Interviewer: The target is a phage tail assembly protein from Burkholderiales: MAKLTLKHPLVVGKTTIAHLTFREYTTAEDYLAFDKRGGVAQRIALIASMTGTDEELVKRLRGPDYRRAEKMADGLMAADEDEAGDGAGDESDTSPEDPQAAEAQKK

The starting design is an antibody Fv, numbered sequentially along each chain: VH: QVQLVQSGAEVKKPGASVKVSCKASGYTSTEPYLNWVRQAPGQGLEWMGDINLEKGKIQYDKKFQGRVTMTRDTSISTAYMELSRLRSDDTAVYYCARDGRSPNRVYGIDVWGQGTTVTVSS VL: DIQMTQSPSFLSASVGDRVTITCRASQGISSFLAWYQQKPEKAPKRLIYAASTLQSGVPSRFSGSGSGTEFTLTISSLQPEDFATYYCQQDYSSLYTFGQGTKLEIK

Predicted starting complex, target first:
Amino acid sequence: MAKLTLKHPLVVGKTTIAHLTFREYTTAEDYLAFDKRGGVAQRIALIASMTGTDEELVKRLRGPDYRRAEKMADGLMAADEDEAGDGAGDESDTSPEDPQAAEAQKK
Amino acid sequence: QVQLVQSGAEVKKPGASVKVSCKASGYTSTEPYLNWVRQAPGQGLEWMGDINLEKGKIQYDKKFQGRVTMTRDTSISTAYMELSRLRSDDTAVYYCARDGRSPNRVYGIDVWGQGTTVTVSS
Amino acid sequence: DIQMTQSPSFLSASVGDRVTITCRASQGISSFLAWYQQKPEKAPKRLIYAASTLQSGVPSRFSGSGSGTEFTLTISSLQPEDFATYYCQQDYSSLYTFGQGTKLEIK
Repeated sequence: MAKLTLKHPLVVGKTTIAHLTFREYTTAEDYLAFDKRGGVAQRIALIASMTGTDEELVKRLRGPDYRRAEKMADGLMAADEDEAGDGAGDESDTSPEDPQAAEAQKK
Repeated sequence: QVQLVQSGAEVKKPGASVKVSCKASGYTSTEPYLNWVRQAPGQGLEWMGDINLEKGKIQYDKKFQGRVTMTRDTSISTAYMELSRLRSDDTAVYYCARDGRSPNRVYGIDVWGQGTTVTVSS
Repeated sequence: DIQMTQSPSFLSASVGDRVTITCRASQGISSFLAWYQQKPEKAPKRLIYAASTLQSGVPSRFSGSGSGTEFTLTISSLQPEDFATYYCQQDYSSLYTFGQGTKLEIK
């Protein structure tokens, strides 16, 4: 799990956010972001969920910081996909009981 | 869990000063902002200012600049607000109120003291 | 300073009614707005923060909406314990300001 240092810290009121901290793991709750419309809206919700950061703050990220956060979120999703497909299978073995496969179908 | 306990009610004459204390427990040093808010009888809430309990930095609302002093004593987890040159219209309940912060959230008031009634009468 | 103006100042309603209280900011404050409930001789209690996020332990009949300069607190079905004074407050600036309050009385 990584700390993303923002090149352009978020400052609102008393708060300065200089870092986003992604969890070492994802949960099915993070995958609720896929119920959002639009690709950017989904990514904002995912970043917000994975870092515990309000979506309104994530929306204020400067472009370069947003893209770095998006890349980290995508990396966690890719790690999930690798572990779910662990060497033996392909997408043909997806089932309703697999939360990652079920969440991915919502896209 | 944060609790804020304030000093007892005060009765003062015009021209005097009052010093209200606010003792905190259960608060971490990473969430340091304490606000002072007052409420005159039958009136709304009025933000007076804040102090960073860790670093000591202070902001006052312009209305109170020059009459209010906010301090803290970190050794006993206590903050103080002193209002000088009291007038009858300073009669109010004075609250201390602490900001809370969830991870990567904007600070905002989430815990209030019980209030301290200050009555200024001739 | 950012001025917060509530309307109405007084509201008379019956148990079971749906009520709406409006708060306007003198400039854009994004979603950095909180709603407080205060009963007589008690300290205020936060109901909603970030314009629409319900404080833990607050009944789901309370909801908030709005962004920018106009915000709304809604109580979907009034209960006897909801008769109180309600305040909005902006935390967009480090210099906090409150609305003047809305007293909700039993009809």

Where do they meet?

Designer: Around a target loop carrying Gly13 and Lys14. That lysine forms salt bridges with VH Asp50 and VH Asp99, hydrogen bonds to VH Asn35, and rests against VH Tyr33 and VL Tyr96. Nearby, target Val12 on a strand and Leu57 on a helix offer a hydrophobic patch. All structures and binding changes here are computed predictions, unconfirmed by measurement.

Interviewer: What happens with lysine in place of VH Asp99 and glutamine in place of VH Val106, both in CDR-H3?

Designer: This mutant is expected to reduce affinity. VH Asp99 pairs with target Lys14, and VH Val106 touches target Val12. No reliable pose emerges, but charge repulsion and a lost hydrophobic contact could both contribute.

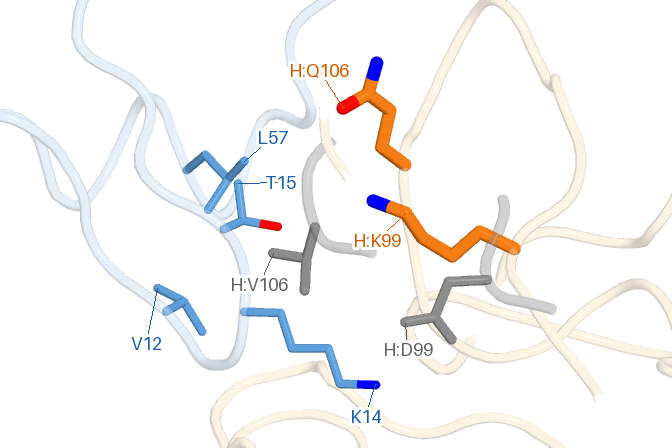
VH Lys99 and Gln106 are overlaid on the earlier pose near target Val12 and Lys14, with old side chains gray, new ones orange and target residues blue. In every panel, a dashed line is a polar contact in that particular model; some don't hold up in repeat predictions, and the text doesn't count them.

Interviewer: And tyrosine in place of VH Arg105, in the same loop?

Designer: That is expected to enhance affinity, and it becomes the running best. The arginine's salt bridge to target Asp54 gives way to a ring lying against target Val12, Thr15 and Ile17, a largely nonpolar surface that probably suits it. The pose shifts: VH Asp99 and Val106 settle against target Lys14, VH Val106 gains a backbone hydrogen bond to target Thr15, and VL Ser94 eases off target Gly13.

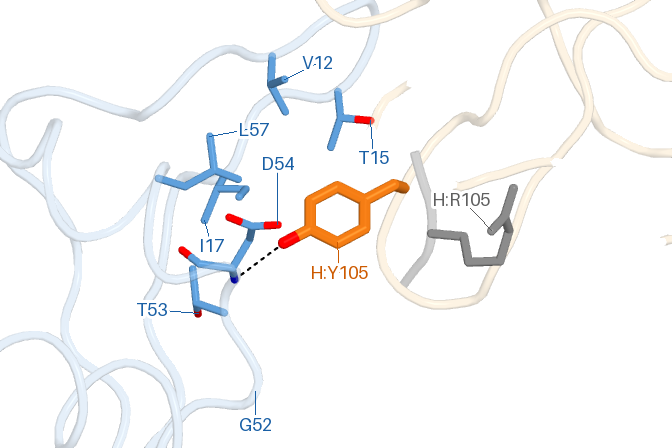
Tyrosine replaces VH Arg105 near target Val12, Thr15, Ile17 and Asp54, with the old binder overlaid on the new pose.

Interviewer: What about histidine in place of VL Ser94, in CDR-L3?

Designer: Predicted affinity is about unchanged, so serine stays. It only grazes target Gly13 and Lys14, whereas histidine leans on Lys14, an added contact with no evident benefit here.

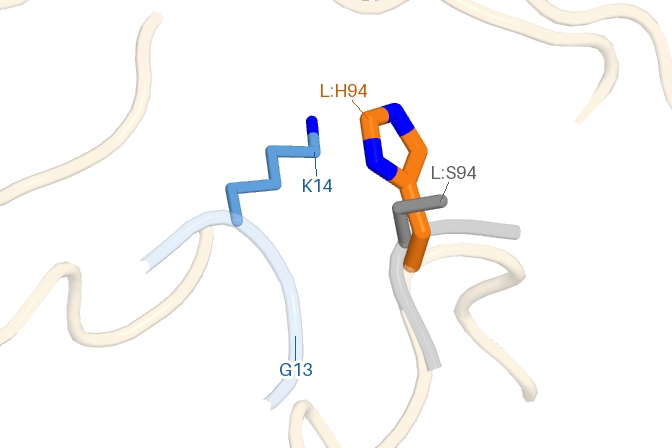
Histidine replaces VL Ser94 beside target Gly13 and Lys14.

Interviewer: Serine in place of VH Asp99, with phenylalanine in place of VL Tyr96?

Designer: Together they are expected to reduce affinity sharply. Both original residues contact target Lys14, and the mutant cannot be placed with confidence. It loses a negative charge and a hydroxyl, whose effects this pair cannot separate.

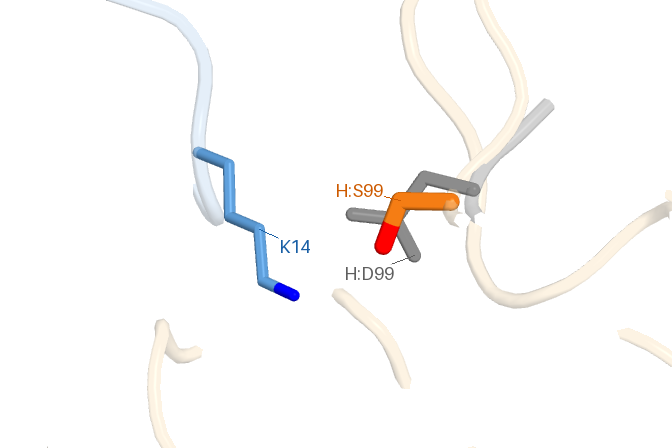
Serine in place of VH Asp99 is overlaid on the earlier pose by target Lys14.

Interviewer: How about lysine in place of VH Asp99 and threonine in place of VH Asn104?

Designer: The pair is expected to reduce affinity. VH Asn104 merely brushes target Thr15, so I suspect the lost salt bridge to target Lys14, though there is no dependable structure to check.

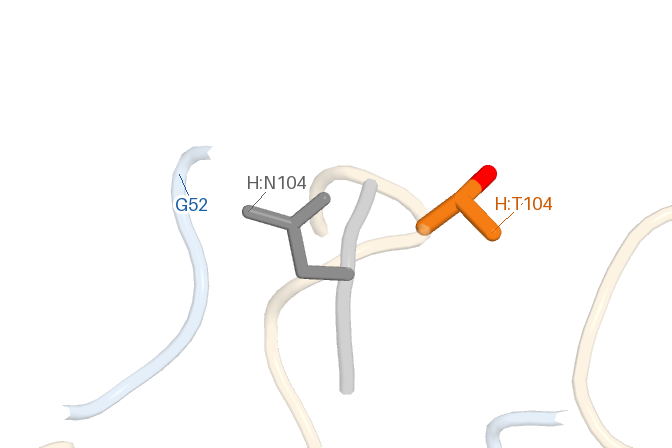
Threonine in place of VH Asn104 is overlaid on the earlier pose near target Gly52.

Interviewer: In CDR-L1, what do lysines in place of VL Ser30 and VL Phe32 do?

Designer: They are expected to reduce affinity greatly. The serine hydrogen bonds to target Asp54, and the phenylalanine covers target Val12. The new arrangement is uncertain, but a charged side chain is plausibly a poor partner for valine.

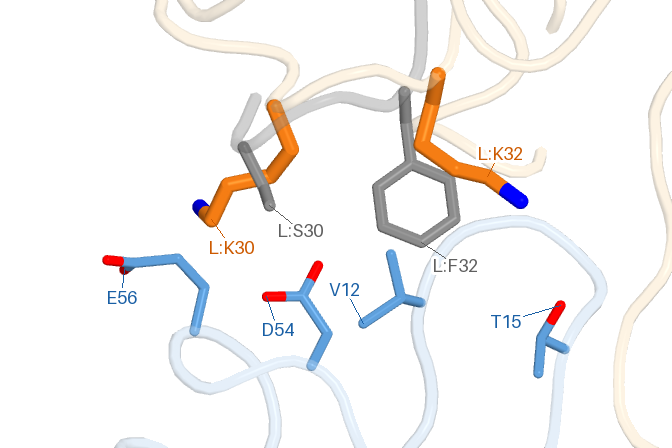
Lysines replace VL Ser30 and Phe32 near target Val12, Thr15, Asp54 and Glu56.

Interviewer: And tryptophan in place of VH Tyr105?

Designer: This mutation is expected to reduce affinity. Tyrosine fits against target Val12, Thr15 and Ile17, while tryptophan yields no trustworthy pose. Its larger ring may not fit, or the hydroxyl may matter.

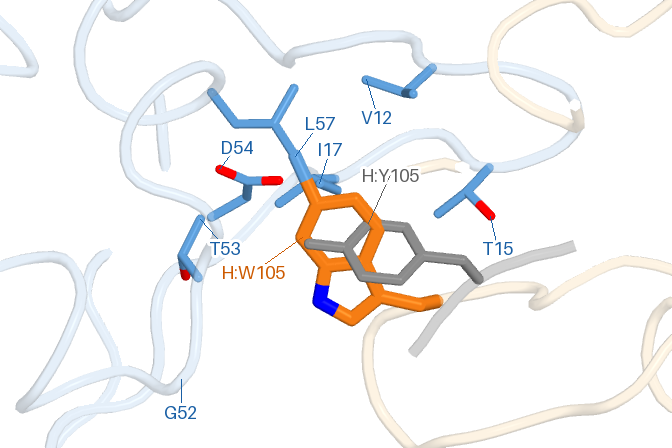
Tryptophan replaces VH Tyr105 near target Val12, Thr15 and Ile17.

Interviewer: Serine in place of VH Asn104, plus threonine in place of VL Tyr92?

Designer: A large reduction in affinity is expected. VH Asn104 hardly reaches the target, but VL Tyr92 lies on target Val12 and makes a backbone hydrogen bond with target Gly13. The mutant's geometry is unresolved; losing the ring might also unsettle that bond.

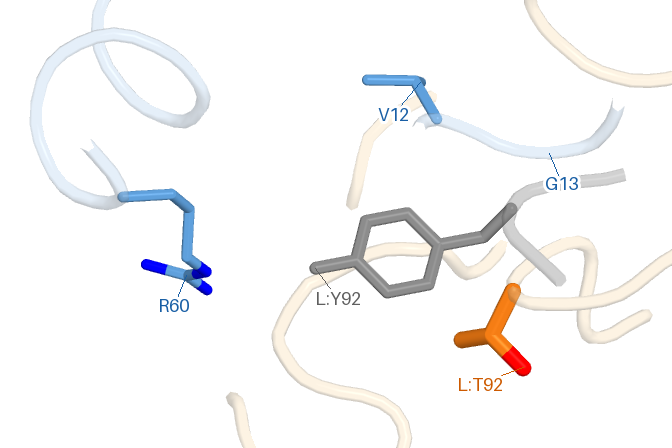
Threonine replaces VL Tyr92 near target Val12, Gly13 and Arg60.

Interviewer: What of aspartate in place of VH Tyr33, in CDR-H1, and asparagine in place of VH Val106?

Designer: These are expected to reduce affinity substantially. Both original side chains press against target Lys14, and no convincing pose replaces that arrangement. Lysine has a long hydrocarbon stem, so another acid may not compensate for losing nonpolar cover.

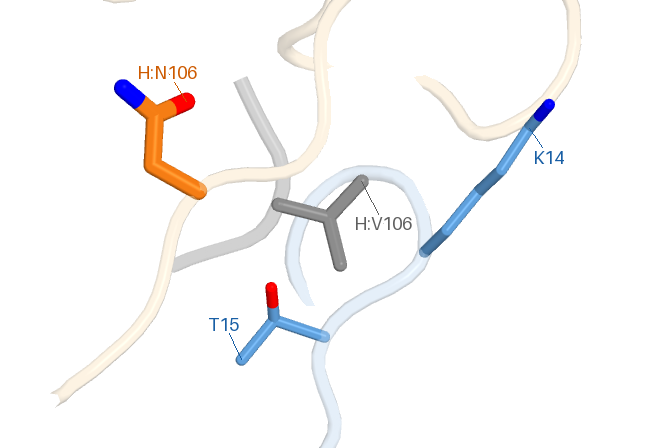
Asparagine in place of VH Val106 is overlaid on the earlier pose by target Lys14 and Thr15.

Interviewer: And serine in place of VH Asn104 alone?

Designer: Affinity is expected to stay about level, and the running best stands. Either residue just skims target Thr15. This points to VL Thr92 as the likely cause of the large loss when the two are paired.

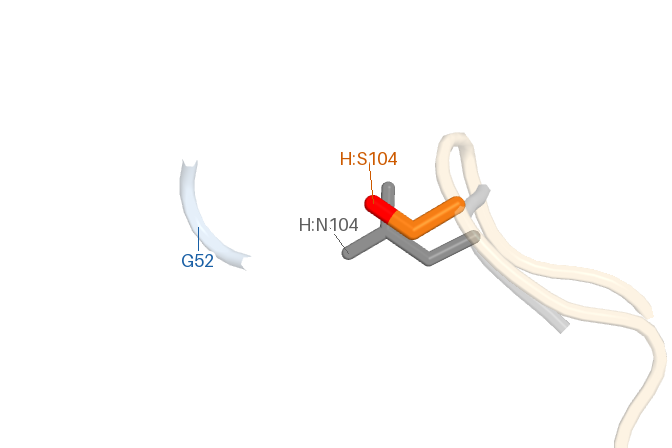
Serine replaces VH Asn104 near target Gly52.

Interviewer: Tryptophan in place of VH Tyr33, with glutamate in place of VH Asp99?

Designer: That combination is expected to reduce affinity. It keeps an aromatic and an acid at positions that contact target Lys14, but enlarges both. Crowding is a reasonable guess, since the pose is unsettled.

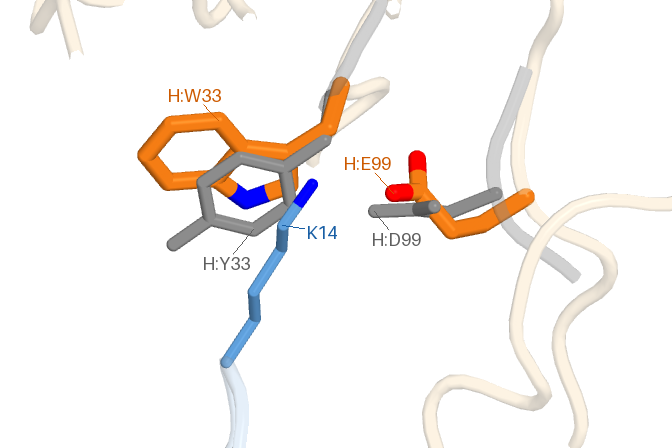
VH Trp33 and Glu99 are overlaid on the earlier pose around target Lys14.

Interviewer: What about isoleucine in place of VH Tyr105 and proline in place of VL Leu95?

Designer: They are expected to reduce affinity severely. Isoleucine removes the ring from target Val12, Thr15 and Ile17. VL Leu95 has no lasting target contact, but proline could reshape CDR-L3. With no clear pose, either may be responsible.

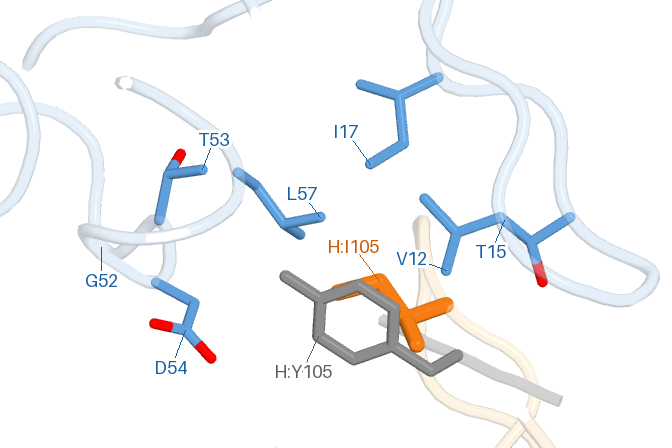
Isoleucine replaces VH Tyr105 near target Val12, Thr15 and Ile17.

Interviewer: Alanine in place of VH Asp99?

Designer: By itself, it is expected to reduce affinity steeply. Alanine cannot form the salt bridge to target Lys14, and the complex is no longer well defined. Since the lysine, serine and glutamate mutants also fall short, both charge and length may matter, though those carry second mutations.

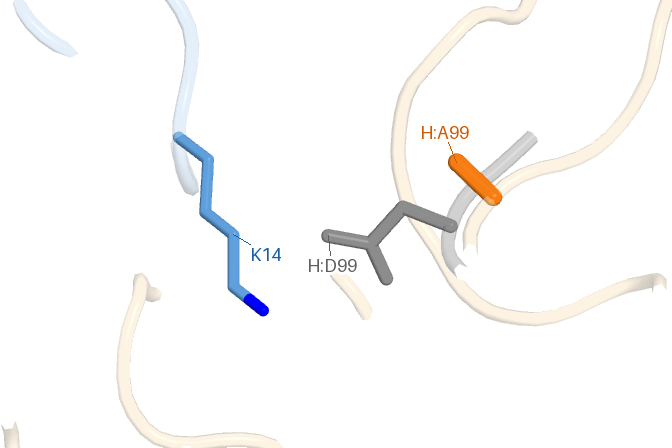
Alanine in place of VH Asp99 is overlaid on the earlier pose by target Lys14.

Interviewer: Aspartate in place of VH Asn104, and isoleucine in place of VL Ser30?

Designer: This mutant is expected to enhance affinity greatly and becomes the running best. VL Ile30 trades serine's hydrogen bond for packing against target Asp54, Glu56 and Leu57, while VH Asp104 lightly skirts the target from Thr15 to His19. VL Tyr92 now meets target Arg60, and VL Ser94 returns to target Gly13. VH Tyr105 leaves target Val12, and VH Asp99 loses its packing but keeps its salt bridge. Broader coverage of the helix may explain the gain, but neither mutation is isolated.

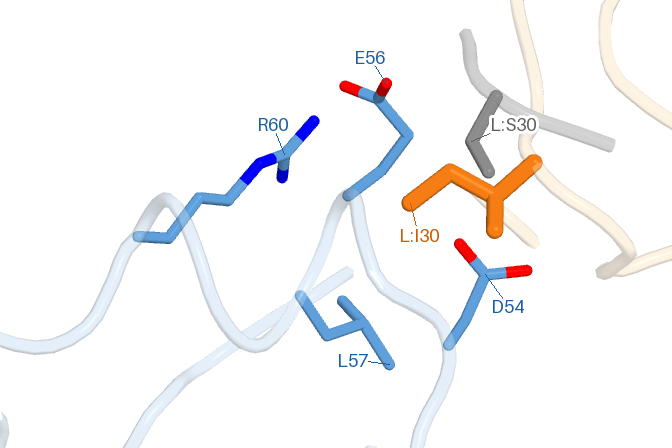
Isoleucine replaces VL Ser30 beside target Asp54, Glu56, Leu57 and Arg60.

Interviewer: How about asparagine in place of VH Pro103, with histidine in place of VL Ser94?

Designer: The two are expected to enhance affinity, and both join the running best. Histidine contacts target Lys14 where serine touches Gly13. VH position 103 makes no stable contact either way, yet neighbouring VH Asp104 gains hydrogen bonds to the backbone of target Ala18 and His19. Removing proline may let the loop adjust. Histidine alone makes little difference in an earlier design, but its share here is unknown.

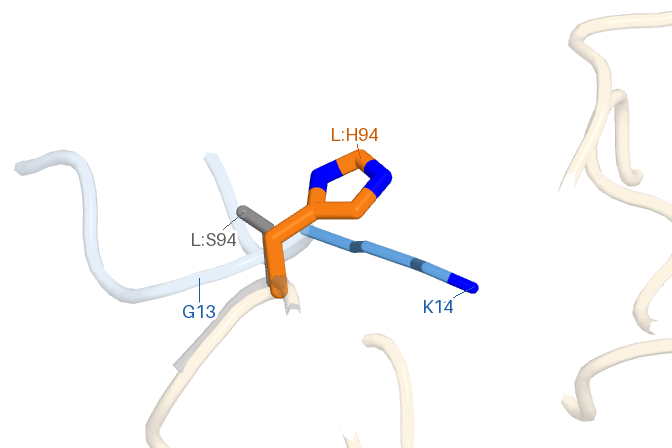
Histidine replaces VL Ser94 next to target Gly13 and Lys14.

Interviewer: And tryptophan in place of VH Asp104?

Designer: It is expected to reduce affinity by a wide margin. Tryptophan rests on target Ile17 and His19 but gives up the hydrogen bonds to the backbone of Thr16, Ala18 and His19. VH Tyr105 also loses target Leu57, and VL Phe32 loses target Thr15. Bulk apparently cannot replace those polar contacts.

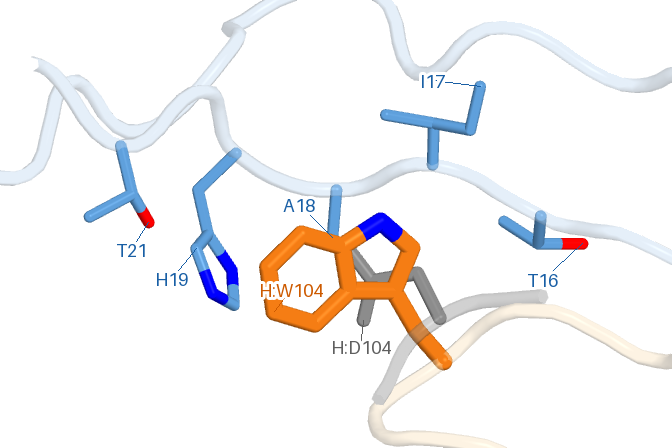
Tryptophan replaces VH Asp104 near target Thr16, Ile17, Ala18 and His19.

Interviewer: Which design is best overall?

Designer: The one with VH Asn103, Asp104 and Tyr105, plus VL Ile30 and His94. Its interface is confidently modelled, and its predicted affinity is far above the starting design's: VH: QVQLVQSGAEVKKPGASVKVSCKASGYTSTEPYLNWVRQAPGQGLEWMGDINLEKGKIQYDKKFQGRVTMTRDTSISTAYMELSRLRSDDTAVYYCARDGRSNDYVYGIDVWGQGTTVTVSS VL: DIQMTQSPSFLSASVGDRVTITCRASQGIISFLAWYQQKPEKAPKRLIYAASTLQSGVPSRFSGSGSGTEFTLTISSLQPEDFATYYCQQDYSHLYTFGQGTKLEIK

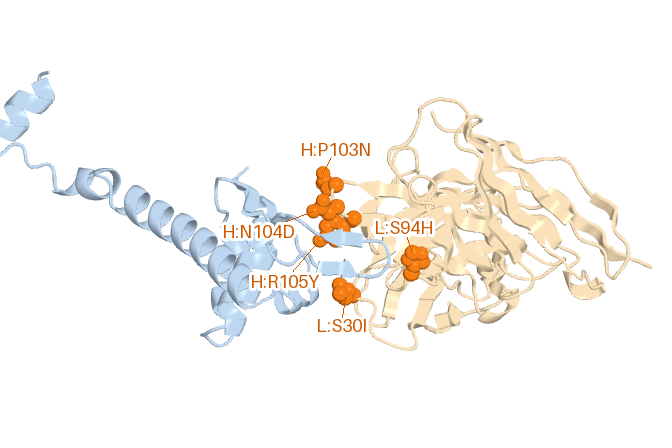
The whole final complex shows the target in pale blue, the binder in pale orange and the mutated side chains as orange spheres.

Interviewer: So what does this target want from a binder?

Designer: The predictions favor a close-fitting pocket for target Lys14: aspartates at VH 50 and 99 and asparagine at VH 35 for its charged tip, with VH Tyr33, VH Val106, VL His94 and VL Tyr96 around it. Beside that, they favor aromatics at VH Tyr105, VL Phe32 and VL Tyr92 over target Val12, Thr15, Ile17 and Leu57. Hydrophobic VL Ile30 against the helix and short, hydrogen-bonding VH Asp104 along the target backbone complete the interface. They argue against removing the acid at VH 99, swapping the nonpolar contacts for charged or small polar residues, and putting tryptophan at VH 104 or 105.